# Designing a nanobody against an excisionase-family protein

How does a binder grip a surface where oily side chains sit among charged ones? The site on our target, an excisionase-family DNA binding domain-containing protein from Pseudomonas indica, poses that problem. Its helices mix isoleucine and alanine with glutamates, while a neighboring strand and loop offer arginine, lysine and exposed backbone. Covering nonpolar surface pays, but any polar group stripped of water needs a new partner.

Target sequence: MKLEELSPAQFVEYPRYISVTRFAELIGLGEQQEIVATWIESGKLPVRRFGKQILVDLEELERRIQQP

Starting nanobody: QVQLVESGGGLVQAGGSLRLSCAASGNVRHIIAMGWYRQTPGSQRELVATIKSGGDDDAGNTNYVDSVKGRFTISGDNAKNTVYLQMSSLKPEDTAVYYCNLERLAEDYNTLEDYWGQGTQVTVSS

In silico complex, binder last:
């Protein structure tokens, strides 16, 4: 699965920030979270730090998906 | 279990240049960011520059403290897990111990781990 295959409809009822694990589960990669980690490492998946915790920024992600 | 090895520090005259290097070894998977911090005696360690391990041309990949903008450039070599700090137009106020920092995702993918080098002295004489 590539990041560009995601649809904004998947995130409609979620808060702006969710855990990497929750994000992975949401998109069907709960048992393949290392794929999501590579998106974070490459900078393609927007995240924000809160102390030592890293969270996926769904608002920024939706914005990026909607830009061709 | 990441080791960071800094090099390139030393004594330089004001207006001069130095290039710091930091090579990471060990468990270097899932690096989020690397960077340079500096510290003088009696002060807290201060951010100098960071670089995210992100994509090629993202304008948000680097960040600098205002006092070094236009003079210092951080860059990375992903194939070598190495970060560089090119320091130009050095001032006596830049005198400090410079520390390399590496942040990576923990094995749970939800938390960050920080690693620090031992530091390298930069002394800028007037």

Numbering is sequential along each chain, with no antibody scheme. All structures and binding outcomes here are computed, and however plausible, none has been measured.

Initially, the binder's CDR1 lies against target I40 and E41, CDR2 touches target S42, and CDR3 stretches from target V20 and T21 to R49. Each mutant is built on, and compared with, the best design so far: the baseline. Mutations are always in the binder.

## 1. E103F+T111I

In terms of binding, is E103F+T111I an improvement or a regression over the baseline?

Result: A large predicted regression. In CDR3, E103 forms a salt bridge with target R49, and T111 only grazes target K52. Phenylalanine cannot supply that charge, a plausible cost, but the mutant has no reliably modelled pose and neither mutation is tested alone.

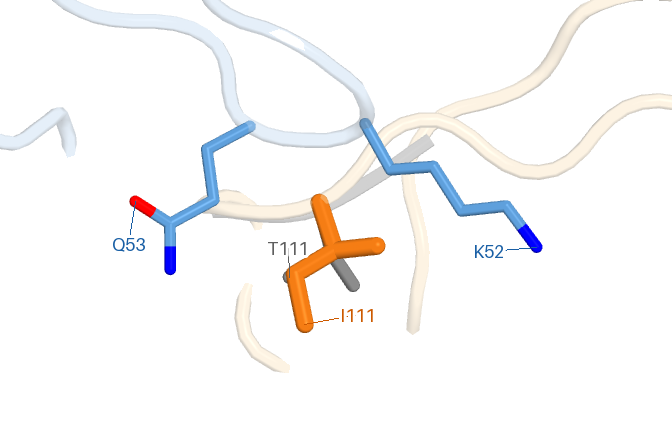
T111I near target K52 and Q53, with the old side chain gray, the new one orange and target residues blue. The close-ups each come from a single predicted structure, whose polar contacts are dashed; the description keeps to bonds found in a majority of the models.

## 2. H30F

Is this binder improved by H30F?

Result: It appears so; predicted binding improves. In CDR1, H30 hydrogen-bonds to target E41. F30 lies along the helix against target E34, A37, T38 and E41, and bonds to E41 through its backbone. The nonpolar ring probably gains by covering the alanine and the carbon-rich parts of its polar neighbors. H30F joins the baseline.

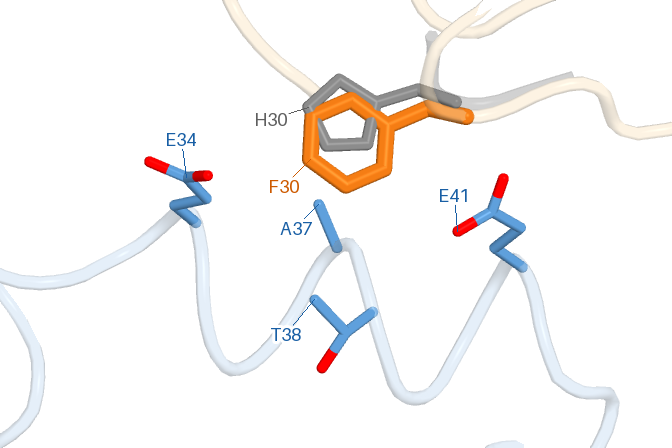
H30F with target E34, A37, T38 and E41.

## 3. L105V

If you try L105V, what outcome for binding do you anticipate?

Result: Essentially no predicted change. L105, in CDR3, rests against target A37, I40 and I54. The shorter valine keeps only I54, and binder F30 stops packing against target E41. A smaller hydrophobic residue seems sufficient here, but we keep the baseline.

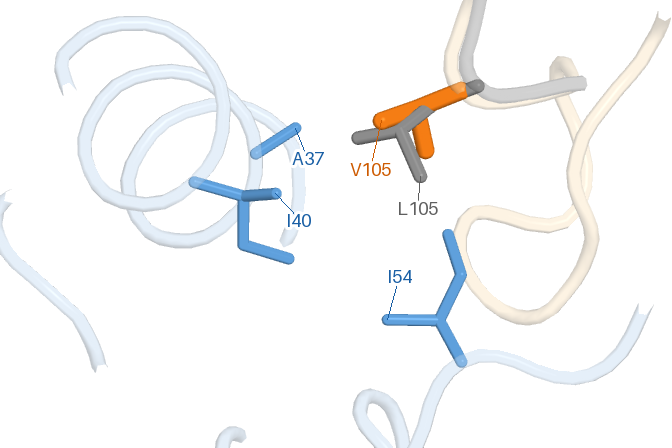
L105V with target A37, I40 and I54.

## 4. D57S+L105V

Is D57S+L105V a step forward or back for binding?

Result: Neither; it is predicted to perform on par. Position 57 in CDR2 has no lasting target contact as aspartate or serine. Valine repeats the contact losses we just saw, while the backbone of binder I31 gains a hydrogen bond to target E41. Removing this peripheral charge seems to add nothing.

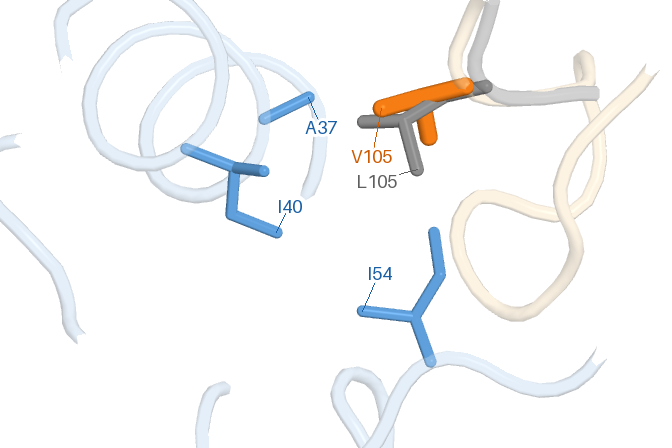
L105V, in the mutant that also carries D57S, with target A37, I40 and I54.

## 5. D108V

Does D108V improve this binder?

Result: It appears not; predicted binding worsens. Both aspartate and valine at this CDR3 position merely brush target T21 and Q33, so contacts do not explain the decline. Perhaps aspartate supports the loop's shape or suits an exposed position better.

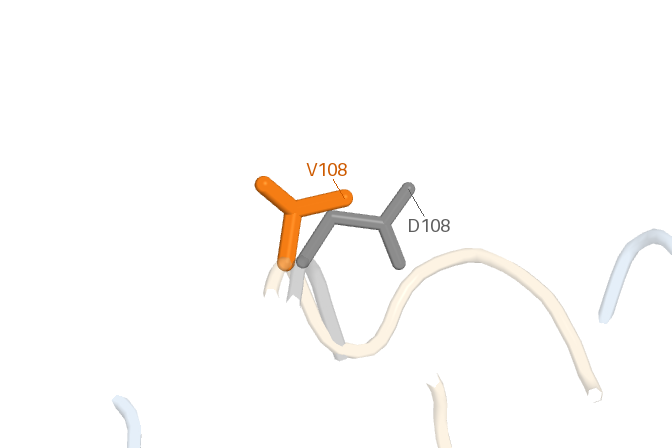
D108V, with no target residue close enough to be drawn.

## 6. F30T+D108K

What do you expect for binding from F30T+D108K?

Result: A large predicted decline. Threonine gives up the ring's broad coverage of the helix and only skims target A37 and E41. K108 stays at the fringe, near target T21 and Q33. Lost packing is a likely contributor, but position 108 has already proved sensitive, so we cannot divide the blame.

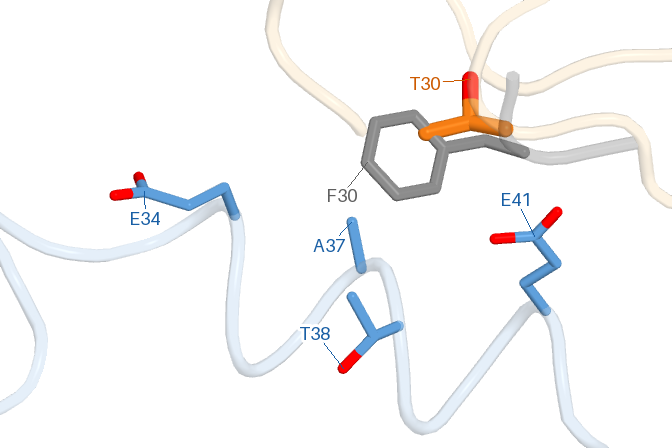
F30T with target E34, A37, T38 and E41.

## 7. S53G+N110S

For binding, is S53G+N110S an improvement or a regression?

Result: A predicted regression. In CDR2, glycine loses the hydrogen bond from S53 to the backbone of target E41. In CDR3, N110 bonds to the backbones of target V20 and T21 and to the T21 side chain. The shorter serine loses these bonds, though it touches V20 and keeps the backbone pairing with target I54. Either loss may matter, and a new bond from binder T111 to target Q53 apparently fails to compensate.

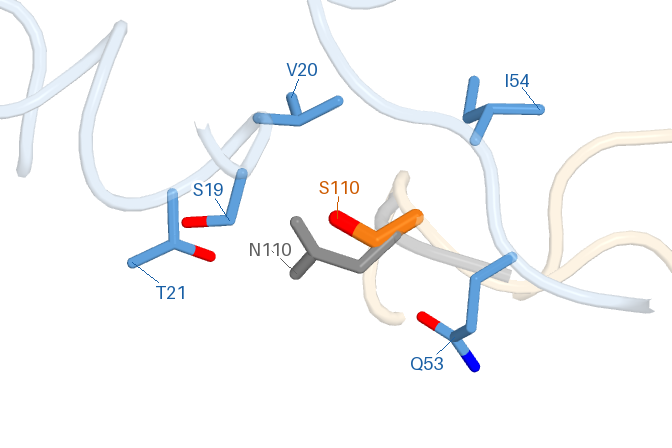
N110S with target S19, V20, T21, Q53 and I54.

## 8. F30I+L105R

Is the binder improved by F30I+L105R?

Result: It appears not; predicted binding is far worse. No dependable pose emerges, so we reason from the old contacts. Isoleucine lacks the flat ring that covers the target helix, and arginine brings a charge to the nonpolar patch of target A37, I40 and I54. Either could be disruptive.

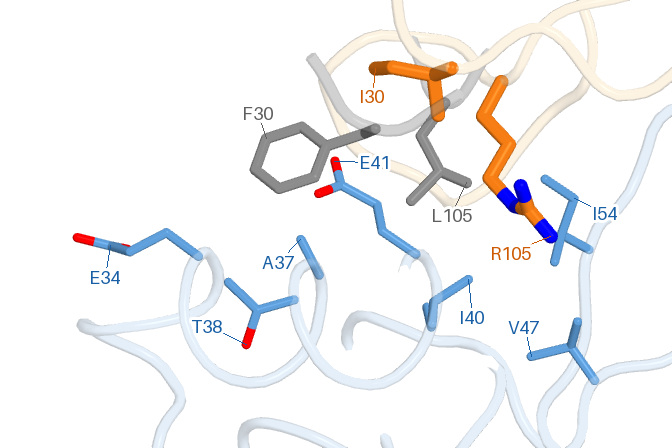
F30I+L105R with target E34, A37, T38, I40, E41, V47 and I54.

## 9. F30H+N110Q

If you try F30H+N110Q, what happens to binding?

Result: A large predicted decline. Histidine returns to its hydrogen bond with target E41, surrendering the packing we gained earlier. Q110 touches target V20 and still bonds to T21 and the I54 backbone, but loses the bonds to the V20 and T21 backbones. The reversal at 30 probably explains part of the fall; the extra length of glutamine may add to it.

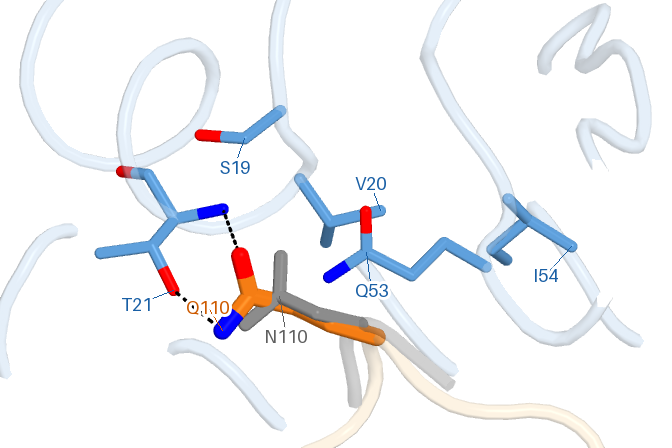
N110Q with target S19, V20, T21, Q53 and I54.

## 10. T111S

Does T111S bind better or worse than the baseline?

Result: Neither; the prediction is about level. Threonine lightly touches target K52 and Q53, and serine does the same while also brushing I54. The missing methyl group seems to do little at this interface.

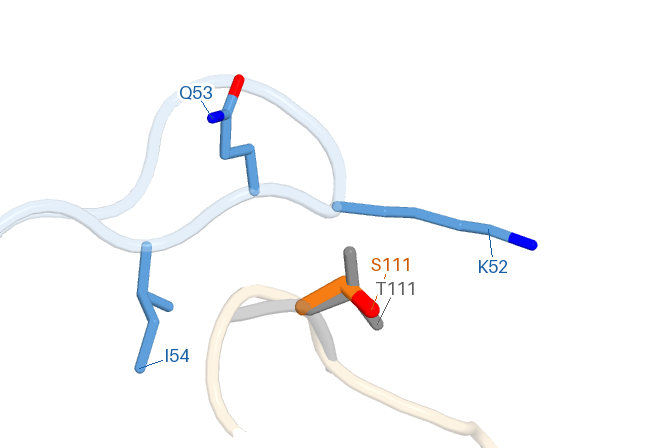
T111S with target K52, Q53 and I54.

## 11. R29D

Is this binder improved by R29D?

Result: It appears not; predicted binding hardly changes. R29, in CDR1, forms a salt bridge with target E34, whereas aspartate finds no steady partner. Why is reversing the charge tolerated? Perhaps the pair is exposed to water, where a salt bridge offers little over hydrating each charge separately.

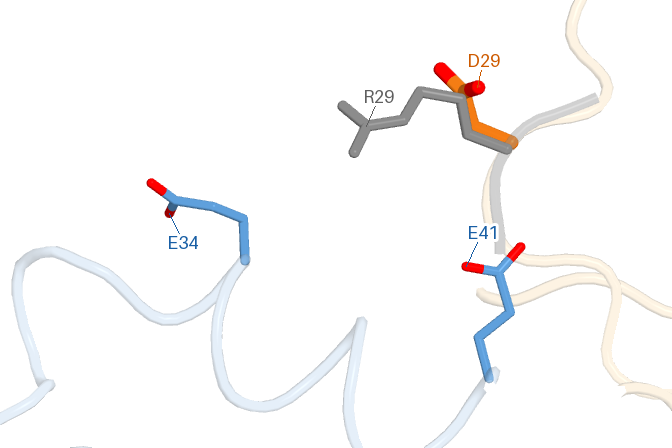
R29D with target E34 and E41.

## 12. Y109N

What outcome for binding do you anticipate from Y109N?

Result: A predicted decline. The CDR3 tyrosine lies against target Q33, E34 and A37; asparagine makes only glancing contact with target V20, Q33, A37 and I54. Binder I32 and L105 also lose their packing against target I40. The ring likely both covers the helix and helps seat its neighbors.

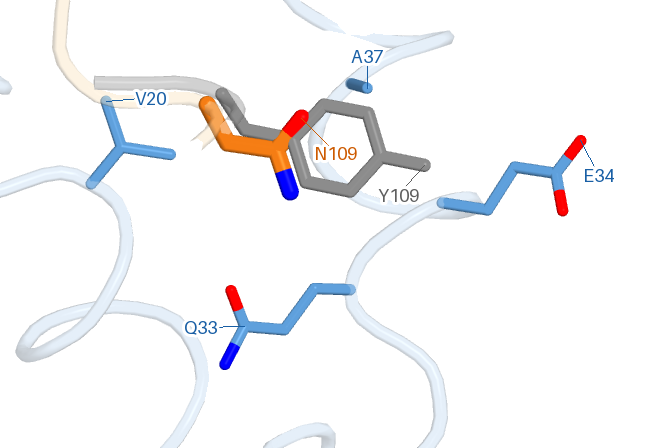
Y109N with target V20, Q33, E34 and A37.

## 13. I32N+L105V

In terms of binding, is I32N+L105V an improvement or a regression?

Result: A predicted improvement. In CDR1, I32 touches target I40, while N32 reaches both I40 and I54. V105 now rests on I40 alone. Binder I31 gains a backbone hydrogen bond to target E41, binder K52 bonds to the target I40 backbone, and binder E103 packs against target R49, although F30 loses its packing with E41.

Since L105V alone is neutral, the gain points to I32N, by itself or in partnership with valine. The smaller side chains may let the loops settle differently. Both mutations enter the baseline.

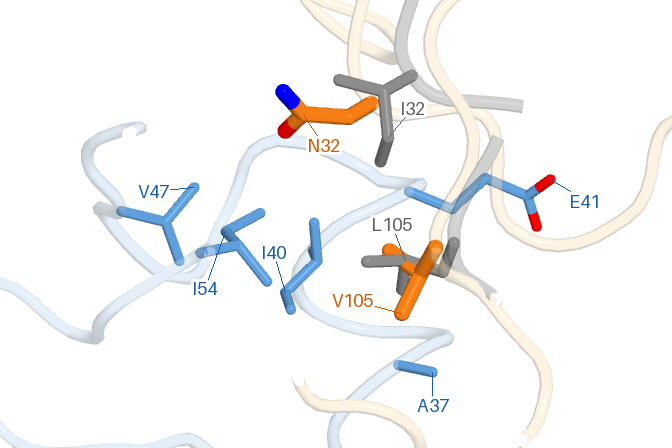
I32N+L105V with target A37, I40, E41, V47 and I54.

## 14. S53D

Does S53D improve the binder?

Result: It appears not; predicted binding stays about the same. Aspartate exchanges serine's hydrogen bond to the target E41 backbone for packing against target S42, and binder K52 loses its bond to target I40. These CDR2 bonds seem dispensable, or else the new contact offsets them. We keep serine.

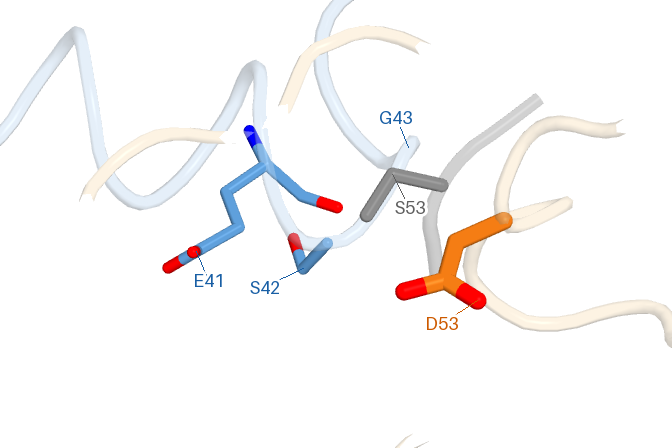
S53D with target E41, S42 and G43.

## 15. V105Y+Y109R

If you try V105Y+Y109R, what do you expect for binding?

Result: A large predicted decline. The mutant cannot be placed on the target with confidence. Tyrosine may crowd the space where valine meets target I40, and arginine removes the ring lying over target Q33, E34 and A37. Any attraction to E34 is apparently insufficient, though the two effects cannot be separated.

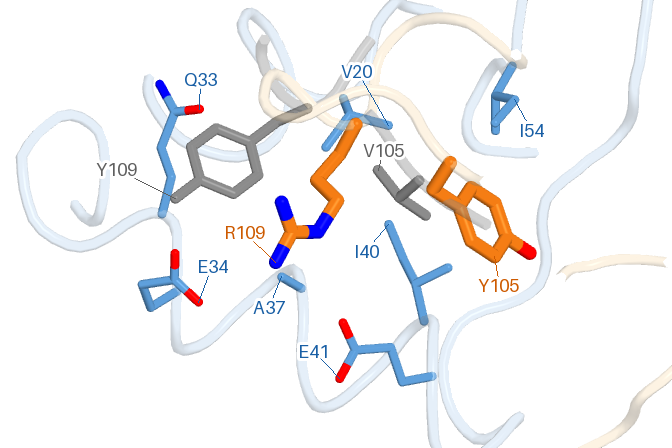
V105Y+Y109R with target V20, Q33, E34, A37, I40, E41 and I54.

## 16. F30M+D108T

Is F30M+D108T a gain or a loss for binding?

Result: A large predicted loss. The modelled pose is too uncertain to read new contacts. Flexible methionine may be a poor substitute for the ring against target E34, A37 and T38. However, threonine also replaces D108, at the fringe near target T21 and Q33, where valine alone is harmful.

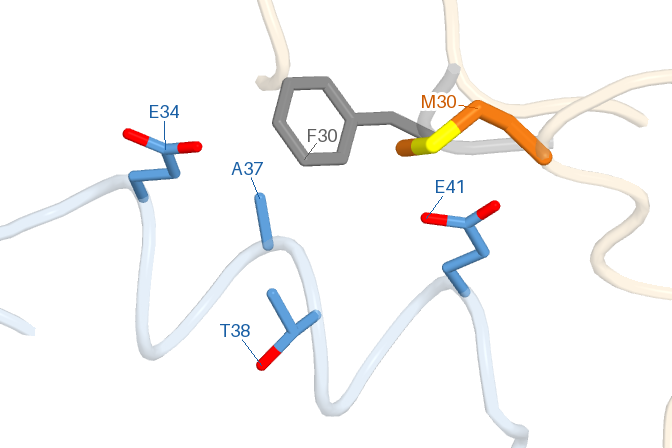
F30M with target E34, A37, T38 and E41.

## 17. G55R+Y109F

Is this binder improved by G55R+Y109F?

Result: It appears not; the prediction barely moves. In CDR2, G55 by now has no stable target contact, and arginine only grazes target S42. F109 preserves the packing against target Q33, E34 and A37, suggesting that the ring matters more than the hydroxyl. Binder N32 and E103 lose packing against target I54 and R49, respectively, without evident net cost.

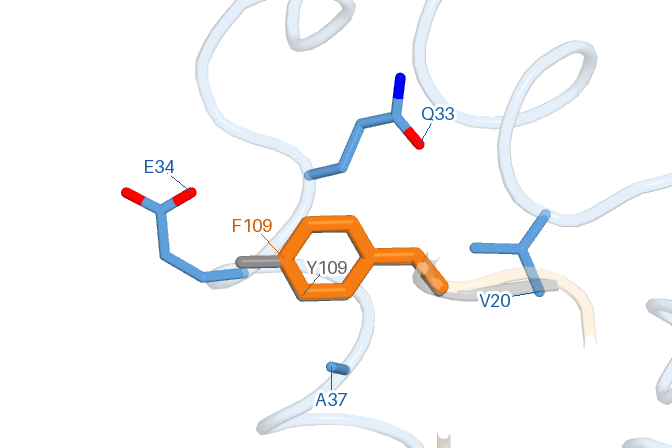
Y109F with target V20, Q33, E34 and A37.

## 18. N110S+L112E

What outcome for binding do you anticipate from N110S+L112E?

Result: A large predicted decline. No trustworthy pose remains. Serine removes the amide that bonds to target V20 and T21. Glutamate replaces a CDR3 leucine that lies against target R49 and I54 and pairs its backbone with target K52. A negative charge might suit R49, but probably sits badly against I54. Either mutation, or both, could be responsible.

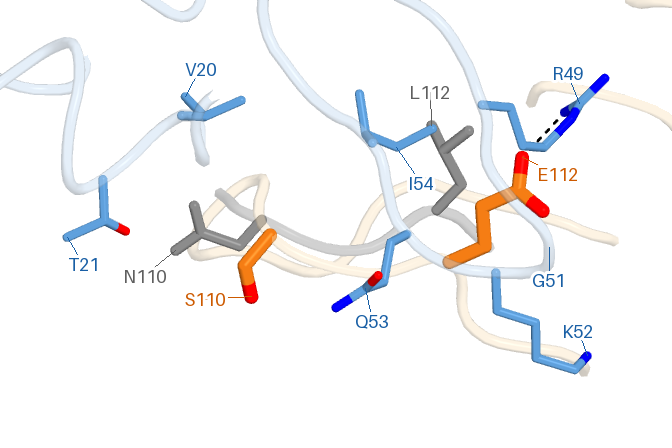
N110S+L112E with target V20, T21, R49, G51, K52, Q53 and I54.

## What does this target want?

The best design is mutant 13, carrying H30F+I32N+L105V. It is predicted to bind far better than the starting nanobody, with a confidently modelled interface.

Final sequence: QVQLVESGGGLVQAGGSLRLSCAASGNVRFINAMGWYRQTPGSQRELVATIKSGGDDDAGNTNYVDSVKGRFTISGDNAKNTVYLQMSSLKPEDTAVYYCNLERVAEDYNTLEDYWGQGTQVTVSS

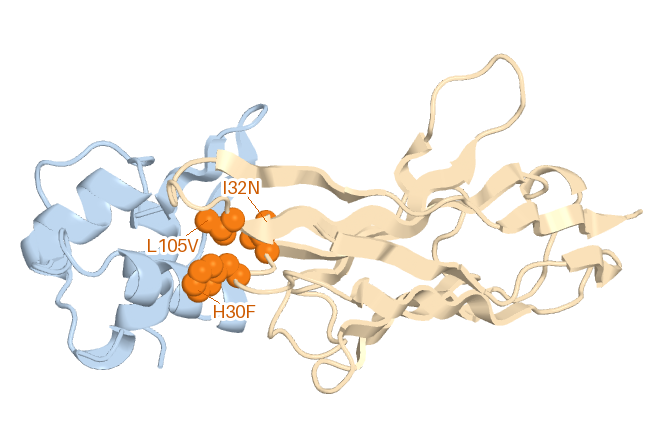
The final complex, with the target pale blue, the binder pale orange and the side chains that differ from the start as orange spheres.

The predictions favor aromatic rings against the target helix around A37: phenylalanine at binder position 30, and tyrosine or phenylalanine at 109. Beside target I40 and I54, they favor N32 paired with a modest aliphatic residue, valine, at 105.

They also favor keeping the CDR3 anchors, although these are changed only in double mutants or not at all. N110 supplies an amide for target V20 and T21, L112 provides nonpolar cover for target I54, and both make backbone hydrogen bonds with the target. Acidic E103 and D114 form salt bridges with target R49. Binder positions 29, 53, 55, 57 and 111 accept some substitutions with little predicted effect.

The predictions argue against removing either ring or replacing D108, despite its scant contact. More tentatively, they discourage bulk or charge at 105, charge at 112, a different side-chain length at 110, and losing the acid at 103.